Interviewer: The target is a DUF538 family protein from Magnoliopsida: MKMATALLEEFGLPLGLLPLAEVIEVGFVRATGYMWITQRKKVEHRFKMVSKQVSYDAEITGYVKAKCIKKLKGVKAKELMLWPPVNEITVDHPPTGKIHFKSLAGVTKTFPVEAFAAGQ

The starting minibinder is: MKVKAKKIEEEFYAISLIDDNGDKYIIEAFLDDQNGDNGYYNAAIKLDGNDEIGPPYGAQLDKPLSEDYVKEKAIELYKELN

This is the structural model for those sequences.
Amino acid sequence: MKMATALLEEFGLPLGLLPLAEVIEVGFVRATGYMWITQRKKVEHRFKMVSKQVSYDAEITGYVKAKCIKKLKGVKAKELMLWPPVNEITVDHPPTGKIHFKSLAGVTKTFPVEAFAAGQ
Amino acid sequence: MKVKAKKIEEEFYAISLIDDNGDKYIIEAFLDDQNGDNGYYNAAIKLDGNDEIGPPYGAQLDKPLSEDYVKEKAIELYKELN
Repeated sequence: MKMATALLEEFGLPLGLLPLAEVIEVGFVRATGYMWITQRKKVEHRFKMVSKQVSYDAEITGYVKAKCIKKLKGVKAKELMLWPPVNEITVDHPPTGKIHFKSLAGVTKTFPVEAFAAGQ
Repeated sequence: MKVKAKKIEEEFYAISLIDDNGDKYIIEAFLDDQNGDNGYYNAAIKLDGNDEIGPPYGAQLDKPLSEDYVKEKAIELYKELN
């Protein structure tokens, strides 16, 4: 958990973006940005400010860059009764107060960045 | 009407649809195994650029995904909306 939070902070991502539970392992390859997180079991979290449920699989991978995570695996955002996967998360640069979630098909949903702050 | 399907991952297709009015949709067809009951679904999403406009509309699919099948079901779902 603390290593994952430190990674978010270093790359300018909201500290509540990965509300994981029992983290077993966190890895990061600085040369490529490749990140992996293993947790004991799937976690579902509701971001109350935007009433959005997001699930975090036992194994999560992605490529972390300044203010973004690309080729994200293991994160899904609830739409009605379905759980389409999230492929990319990006905070605007220059800052606008907005964060974007993109599907594998490139469909973008935009939220206020504070919805994903620590403790949300 | 222009319809094009692309397999993005083993269990995920994106179907681009542009209707006769020029309105853009993307239909996502995928395996949803989140709640222990595996099932195939699609959801039609109206777009402005890459941005989702309004809530998606979905349906359950009754067969595993293939290019021809997901194109057929995407057109079907679009017609239910319009």

All structures and binding effects here come from computation rather than measurement.

The first step changes binder alanine 43 to leucine, at a strand position that only grazes target Leu82. Is that harmful or helpful to the complex?

Designer: Harmful, in the prediction, so the starting design remains the parent on which we build. The variant has no reliable pose to explain why.

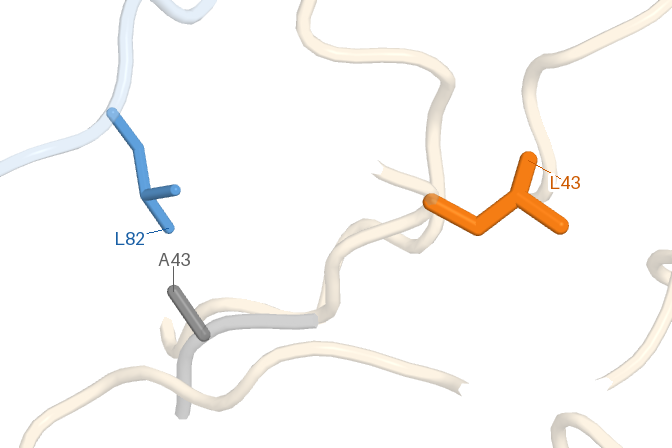
Alanine 43 to leucine, overlaid on the parent's pose near target Leu82, with the old side chain gray, the new one orange and the target's residues blue. Here and below, any dashes link polar atoms that lie close in one sampled model; the text follows the consensus of the predictions, so the two can differ.

Interviewer: Next come phenylalanine 30 to serine and glutamate 52 to aspartate. The ring rests on target Leu82 and Pro84. The loop glutamate salt-bridges target Lys109, lies near Glu79 and shares a backbone hydrogen bond with Thr108. Does affinity improve?

Designer: No, predicted affinity drops sharply, and no dependable pose emerges. Losing the ring's hydrophobic packing is a plausible cause, but neither substitution is tested alone.

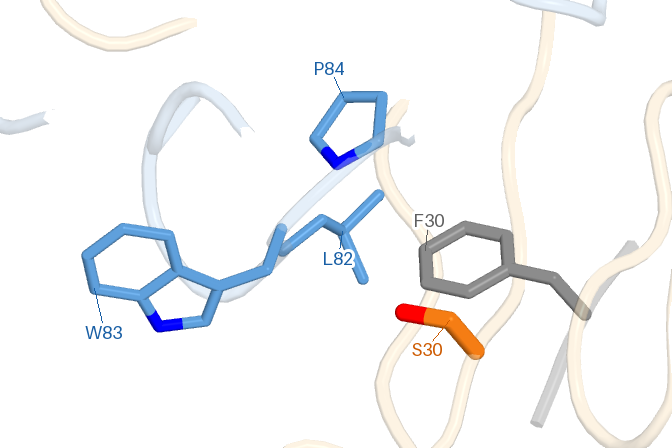
Phenylalanine 30 to serine, beside target Leu82, Trp83 and Pro84.

Interviewer: Alanine 43 to leucine returns with isoleucine 45 to phenylalanine, on the same strand, where the isoleucine touches target Val107. Does this bind better?

Designer: Yes, predicted binding rises greatly, making this the parent. Leu43 nestles against target Leu80, Leu82 and Pro84, while Phe45 meets target Glu79 and Val107. Since leucine alone hurts, the phenylalanine may help seat the strand so that the leucine fits.

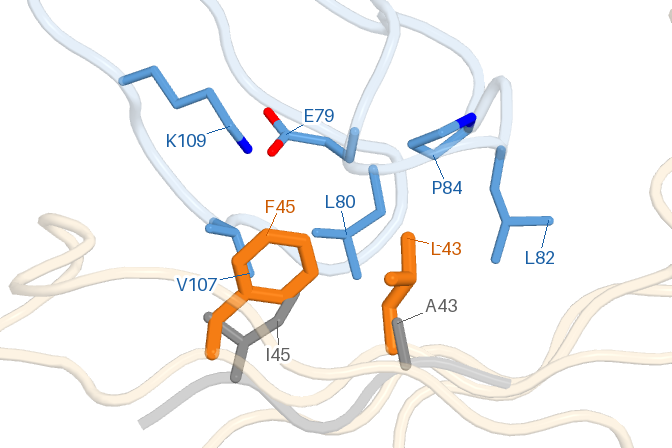
Alanine 43 to leucine and isoleucine 45 to phenylalanine, among target Glu79, Leu80, Leu82, Pro84 and Val107.

Interviewer: Take glutamate 52 to tyrosine and tyrosine 57 to methionine. The glutamate pairs with target Lys109, and the old tyrosine skims target Leu80. Harmful or helpful?

Designer: Neither; the prediction is roughly neutral, and the parent stays. Tyr52 trades the salt bridge and backbone bond for packing on target Val107, perhaps an even exchange. Met57 hardly reaches the target either.

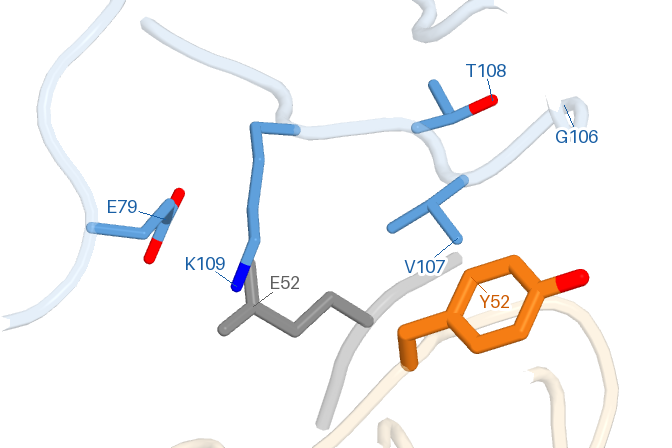
Glutamate 52 to tyrosine, near target Glu79, Val107, Thr108 and Lys109.

Interviewer: And glutamate 52 to glutamine, with proline 56 to asparagine? That loop proline brushes target Glu79 and Leu80. Does affinity improve?

Designer: No, computed affinity is steady, so neither is kept. Gln52 retains the backbone bond without the salt bridge, and Asn56 hydrogen-bonds to target Glu79. The old glutamate's attraction to target Lys109 may be offset by repulsion from Glu79.

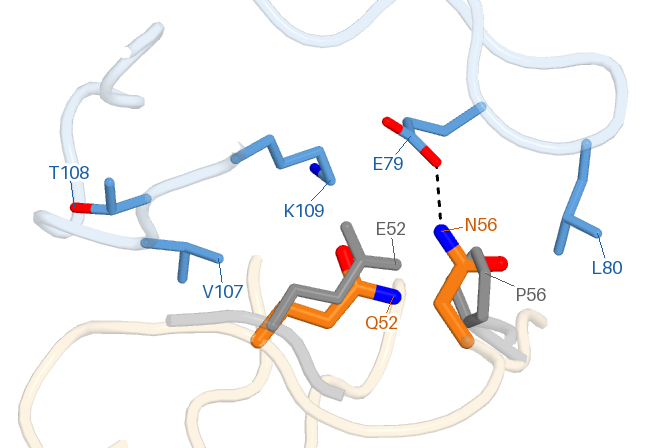
Glutamate 52 to glutamine and proline 56 to asparagine, near target Glu79, Leu80, Thr108 and Lys109.

Interviewer: Binder Glu28, on a strand, hydrogen-bonds to target Ser103 and lies against Ala105. Does glutamate 28 to valine make it bind better?

Designer: No, it is predicted to bind far worse, without a trustworthy pose. Valine's short, nonpolar side chain cannot supply that hydrogen bond, which may explain the loss.

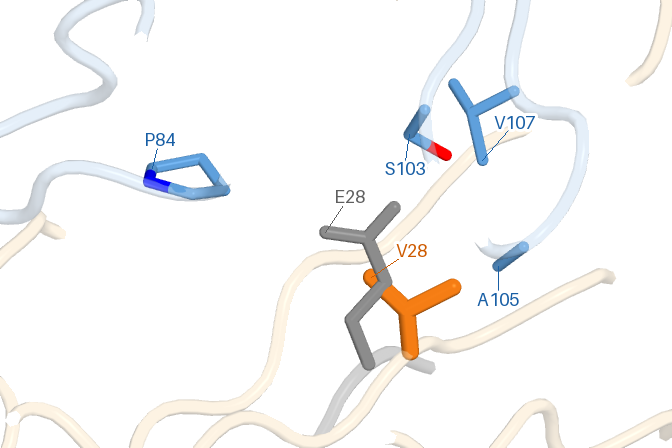
Glutamate 28 to valine, overlaid on the parent's pose near target Ser103 and Ala105.

Interviewer: What about glutamate 28 to phenylalanine, plus phenylalanine 30 to tyrosine over target Leu82 and Pro84? Do they harm or help?

Designer: They badly harm the modelled complex, again leaving its pose uncertain. I suspect the missing bond to target Ser103, though the added hydroxyl could also contribute.

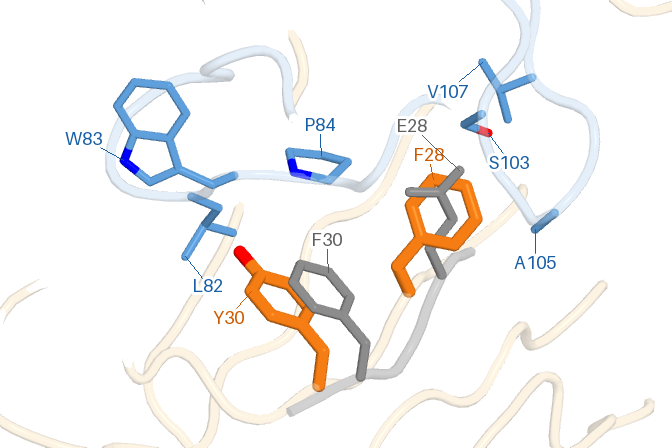
Glutamate 28 to phenylalanine and phenylalanine 30 to tyrosine, near target Leu82, Pro84, Ser103 and Ala105.

Interviewer: Binder Asp51, in a loop, scarcely reaches target Thr108 and Thr110. Does aspartate 51 to glutamate improve affinity?

Designer: Yes, predicted affinity improves, and this becomes the parent. Glu51 leans on target Thr108 and hydrogen-bonds to both the side chain and backbone of Thr110. The extra methylene probably brings the same charged group within reach.

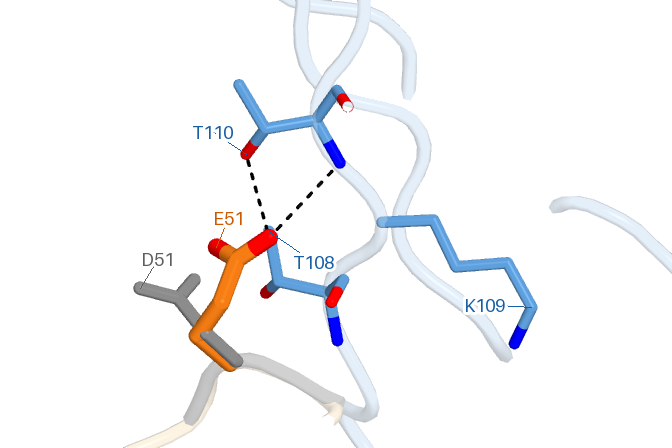
Aspartate 51 to glutamate, beside target Thr108, Lys109 and Thr110.

Interviewer: Binder Leu43 sits against target Leu80, Leu82 and Pro84. Does leucine 43 to proline give better binding?

Designer: No, computed binding is far worse. Of those partners, proline keeps only Leu80, and binder Asn50 loses its backbone bond to target Thr108. Proline covers less surface and probably distorts the strand.

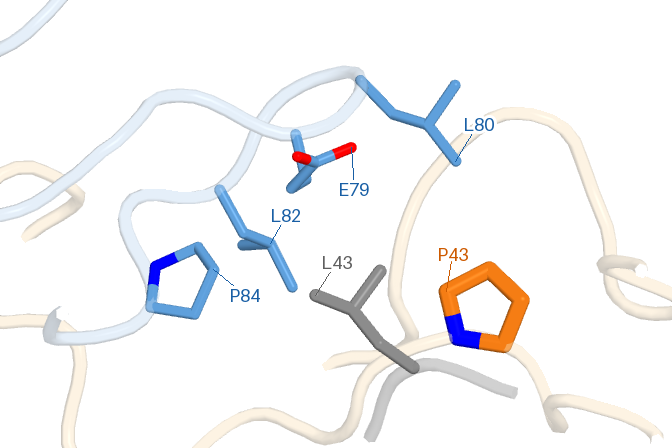
Leucine 43 to proline, among target Glu79, Leu80, Leu82 and Pro84.

Interviewer: This step combines asparagine 42 to valine with glutamate 52 to glycine. The asparagine has no stable target contact, and the glutamate still pairs with target Lys109. Harmful or helpful?

Designer: Helpful, by prediction, and both enter the parent. Val42 only grazes target Leu82, while Gly52 keeps the backbone bond to target Thr108. Binder Leu43 gains contact with target Glu79, and binder Phe45 with target Lys109. Valine may favor the strand, or glycine may let the loop settle; their effects aren't separated.

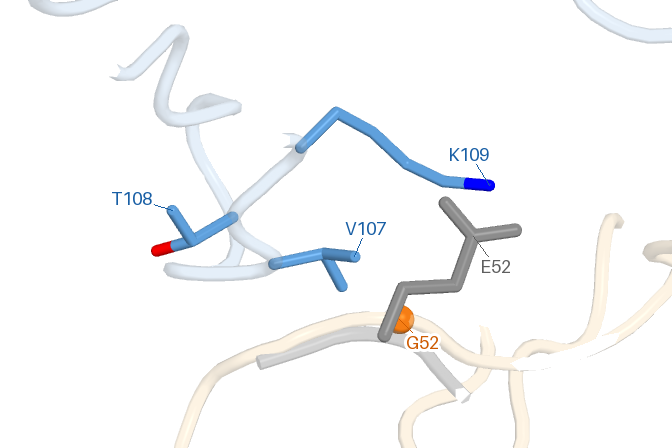
Glutamate 52 to glycine, beside target Val107, Thr108 and Lys109.

Interviewer: In that loop, binder Asn50 pairs backbones with target Thr108. Does asparagine 50 to aspartate raise affinity?

Designer: No, expected affinity holds level, so the parent stays. The bond survives, as one might expect when it doesn't involve the side chain.

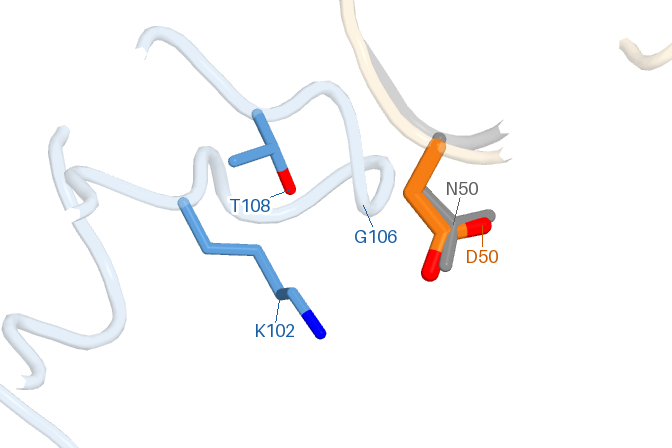
Asparagine 50 to aspartate, near target Lys102, Gly106 and Thr108.

Interviewer: Now isoleucine 26 to methionine and leucine 77 to alanine. The isoleucine meets target Val107 from a strand, while the leucine, in the helix, makes no lasting target contact. Is binding better?

Designer: Yes, modelled binding goes up, and both are carried forward. Met26 spans target Ala105 and Val107, and binder Gly52 gains a hydrogen bond to target Lys109. Ala77 stays off the interface. Methionine's flexible reach could be responsible, but the pair shares the credit.

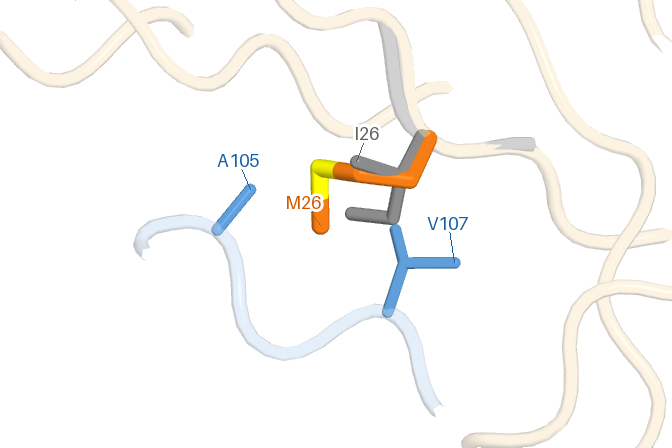
Isoleucine 26 to methionine, beside target Ala105 and Val107.

Interviewer: Binder Glu9, on the first strand, salt-bridges target Lys73 and touches Leu104. Is glutamate 9 to serine harmful or helpful?

Designer: Neither, in the prediction, and it isn't kept. Serine gives up both contacts, which suggests that they contribute little.

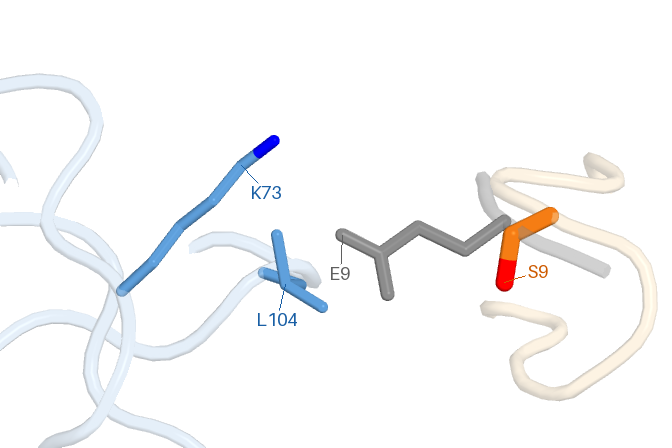
Glutamate 9 to serine, near target Lys73 and Leu104.

Interviewer: Then take glutamate 9 to aspartate with leucine 43 to arginine. The leucine now contacts target Glu79, Leu80, Leu82 and Pro84. Does affinity improve?

Designer: No, predicted affinity falls steeply. Asp9 just brushes target Leu104. Arg43 salt-bridges target Glu79 and keeps Pro84, but abandons both leucines. Since binder position 9 tolerates serine, the likelier problem is putting a charge on that hydrophobic patch.

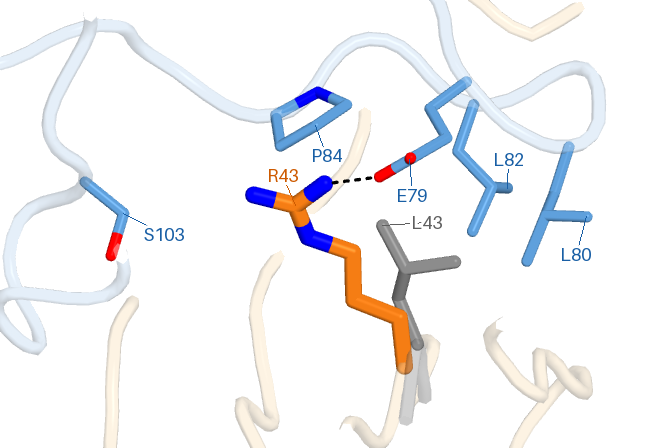
Leucine 43 to arginine, among target Glu79, Leu80, Leu82 and Pro84.

Interviewer: Back at the binder's contact with target Ser103 and Ala105, does glutamate 28 to tryptophan strengthen binding?

Designer: No, it is computed to bind far worse. Tryptophan touches target Pro84, Ser103, Ala105 and Val107, and even bonds to the Ala105 backbone. But the Ser103 hydrogen bond disappears, along with contacts elsewhere. Extra packing apparently cannot replace what glutamate provides.

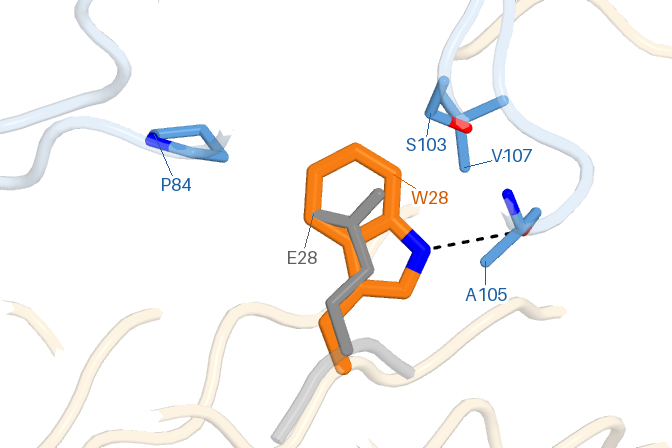
Glutamate 28 to tryptophan, among target Pro84, Ser103, Ala105 and Val107.

Interviewer: Consider phenylalanine 12 to lysine with asparagine 50 to serine. The ring covers target Pro85, Leu104 and Ala105 from a strand, and the asparagine pairs with target Thr108. Harmful or helpful?

Designer: Very harmful, according to the prediction. Lys12 only skims target Pro85, whereas Ser50 keeps its backbone bond to target Thr108 and adds another hydrogen bond there. That points toward the lost ring, without isolating it.

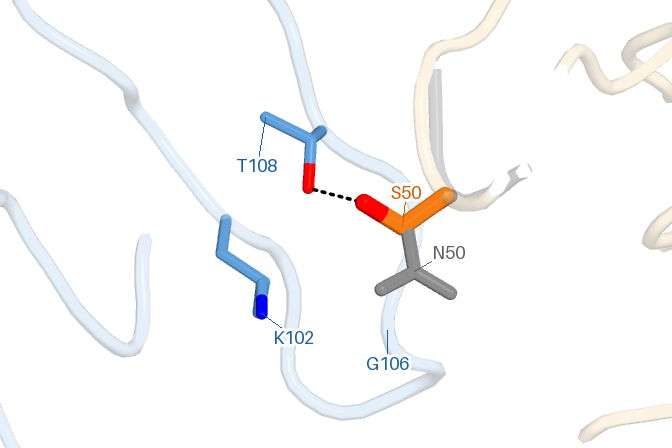
Asparagine 50 to serine, near target Lys102, Gly106 and Thr108.

Interviewer: What about phenylalanine 12 to tyrosine, on that same patch, with glycine 52 to alanine, where the backbone bonds to target Thr108 and Lys109? Does affinity rise?

Designer: No, modelled affinity is about the same, and the parent stands. Tyr12 preserves the ring's contacts and bonds to the backbone of target Ala105. Ala52 keeps the bond to target Thr108 but swaps the one to Lys109 for packing. Both seem to preserve what matters.

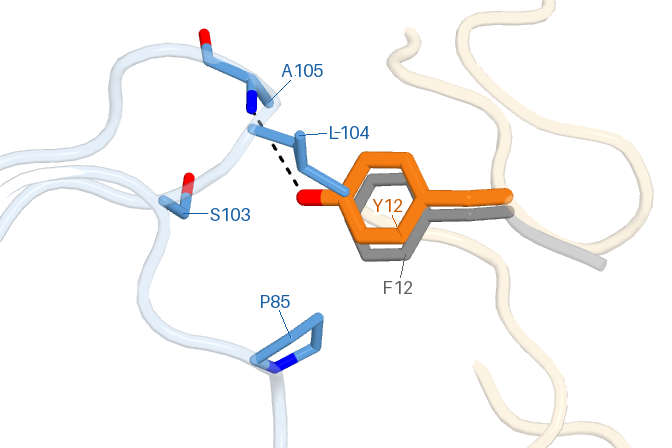
Phenylalanine 12 to tyrosine, beside target Pro85, Leu104 and Ala105.

Interviewer: Binder Phe45 lies against target Glu79, Val107 and Lys109. Does phenylalanine 45 to tyrosine, with glycine 52 to leucine beside target Thr108, give better binding?

Designer: No, predicted binding is worse. Tyr45 loses target Glu79. Leu52 keeps the backbone pairing and packs against target Lys109 instead of bonding to it, while binder Glu51 loses packing on target Lys109 and Thr110. Added bulk at either position may crowd this region.

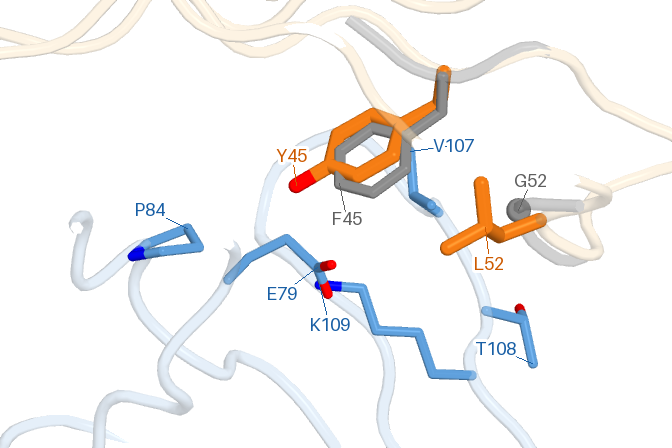
Phenylalanine 45 to tyrosine and glycine 52 to leucine, near target Glu79, Val107, Thr108 and Lys109.

Interviewer: Which variant ranks best overall?

Designer: The current parent, predicted to bind far better than the start. It carries Met26, Val42, Leu43, Phe45, Glu51, Gly52 and Ala77: MKVKAKKIEEEFYAISLIDDNGDKYMIEAFLDDQNGDNGYYVLAFKLDGNEGIGPPYGAQLDKPLSEDYVKEKAIEAYKELN

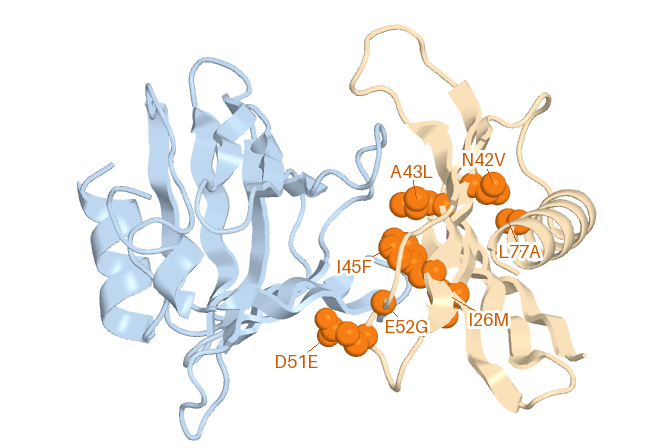
The whole final complex, with the target pale blue, the binder pale orange and side chains that differ from the start as orange spheres.

Interviewer: So what does this target want from a binder?

Designer: The predictions favor a largely hydrophobic sheet face. Binder Phe30 and Leu43 cover the target's Leu82 and Pro84, with Leu43 favored in the company of Phe45. Binder Phe45 and Met26 meet target Val107, and an aromatic ring at binder position 12 covers target Pro85 and Leu104.

They also favor particular polar contacts: binder Glu28 to target Ser103, binder Glu51 to target Thr110, and backbone bonds from binder positions 50 and 52 to target Thr108. Glycine or alanine suits position 52, and the salt bridges from positions 9 and 52 look dispensable. Binder Gln34 bonds to target Lys42, Glu44 and Ser55, though its importance is untested.

On the binder, they argue against hydrophobic replacements for Glu28 and proline at 43. From paired substitutions, and so less certainly, they also disfavor arginine at 43, losing the rings at 12 or 30, and enlarging Phe45 and Gly52 together.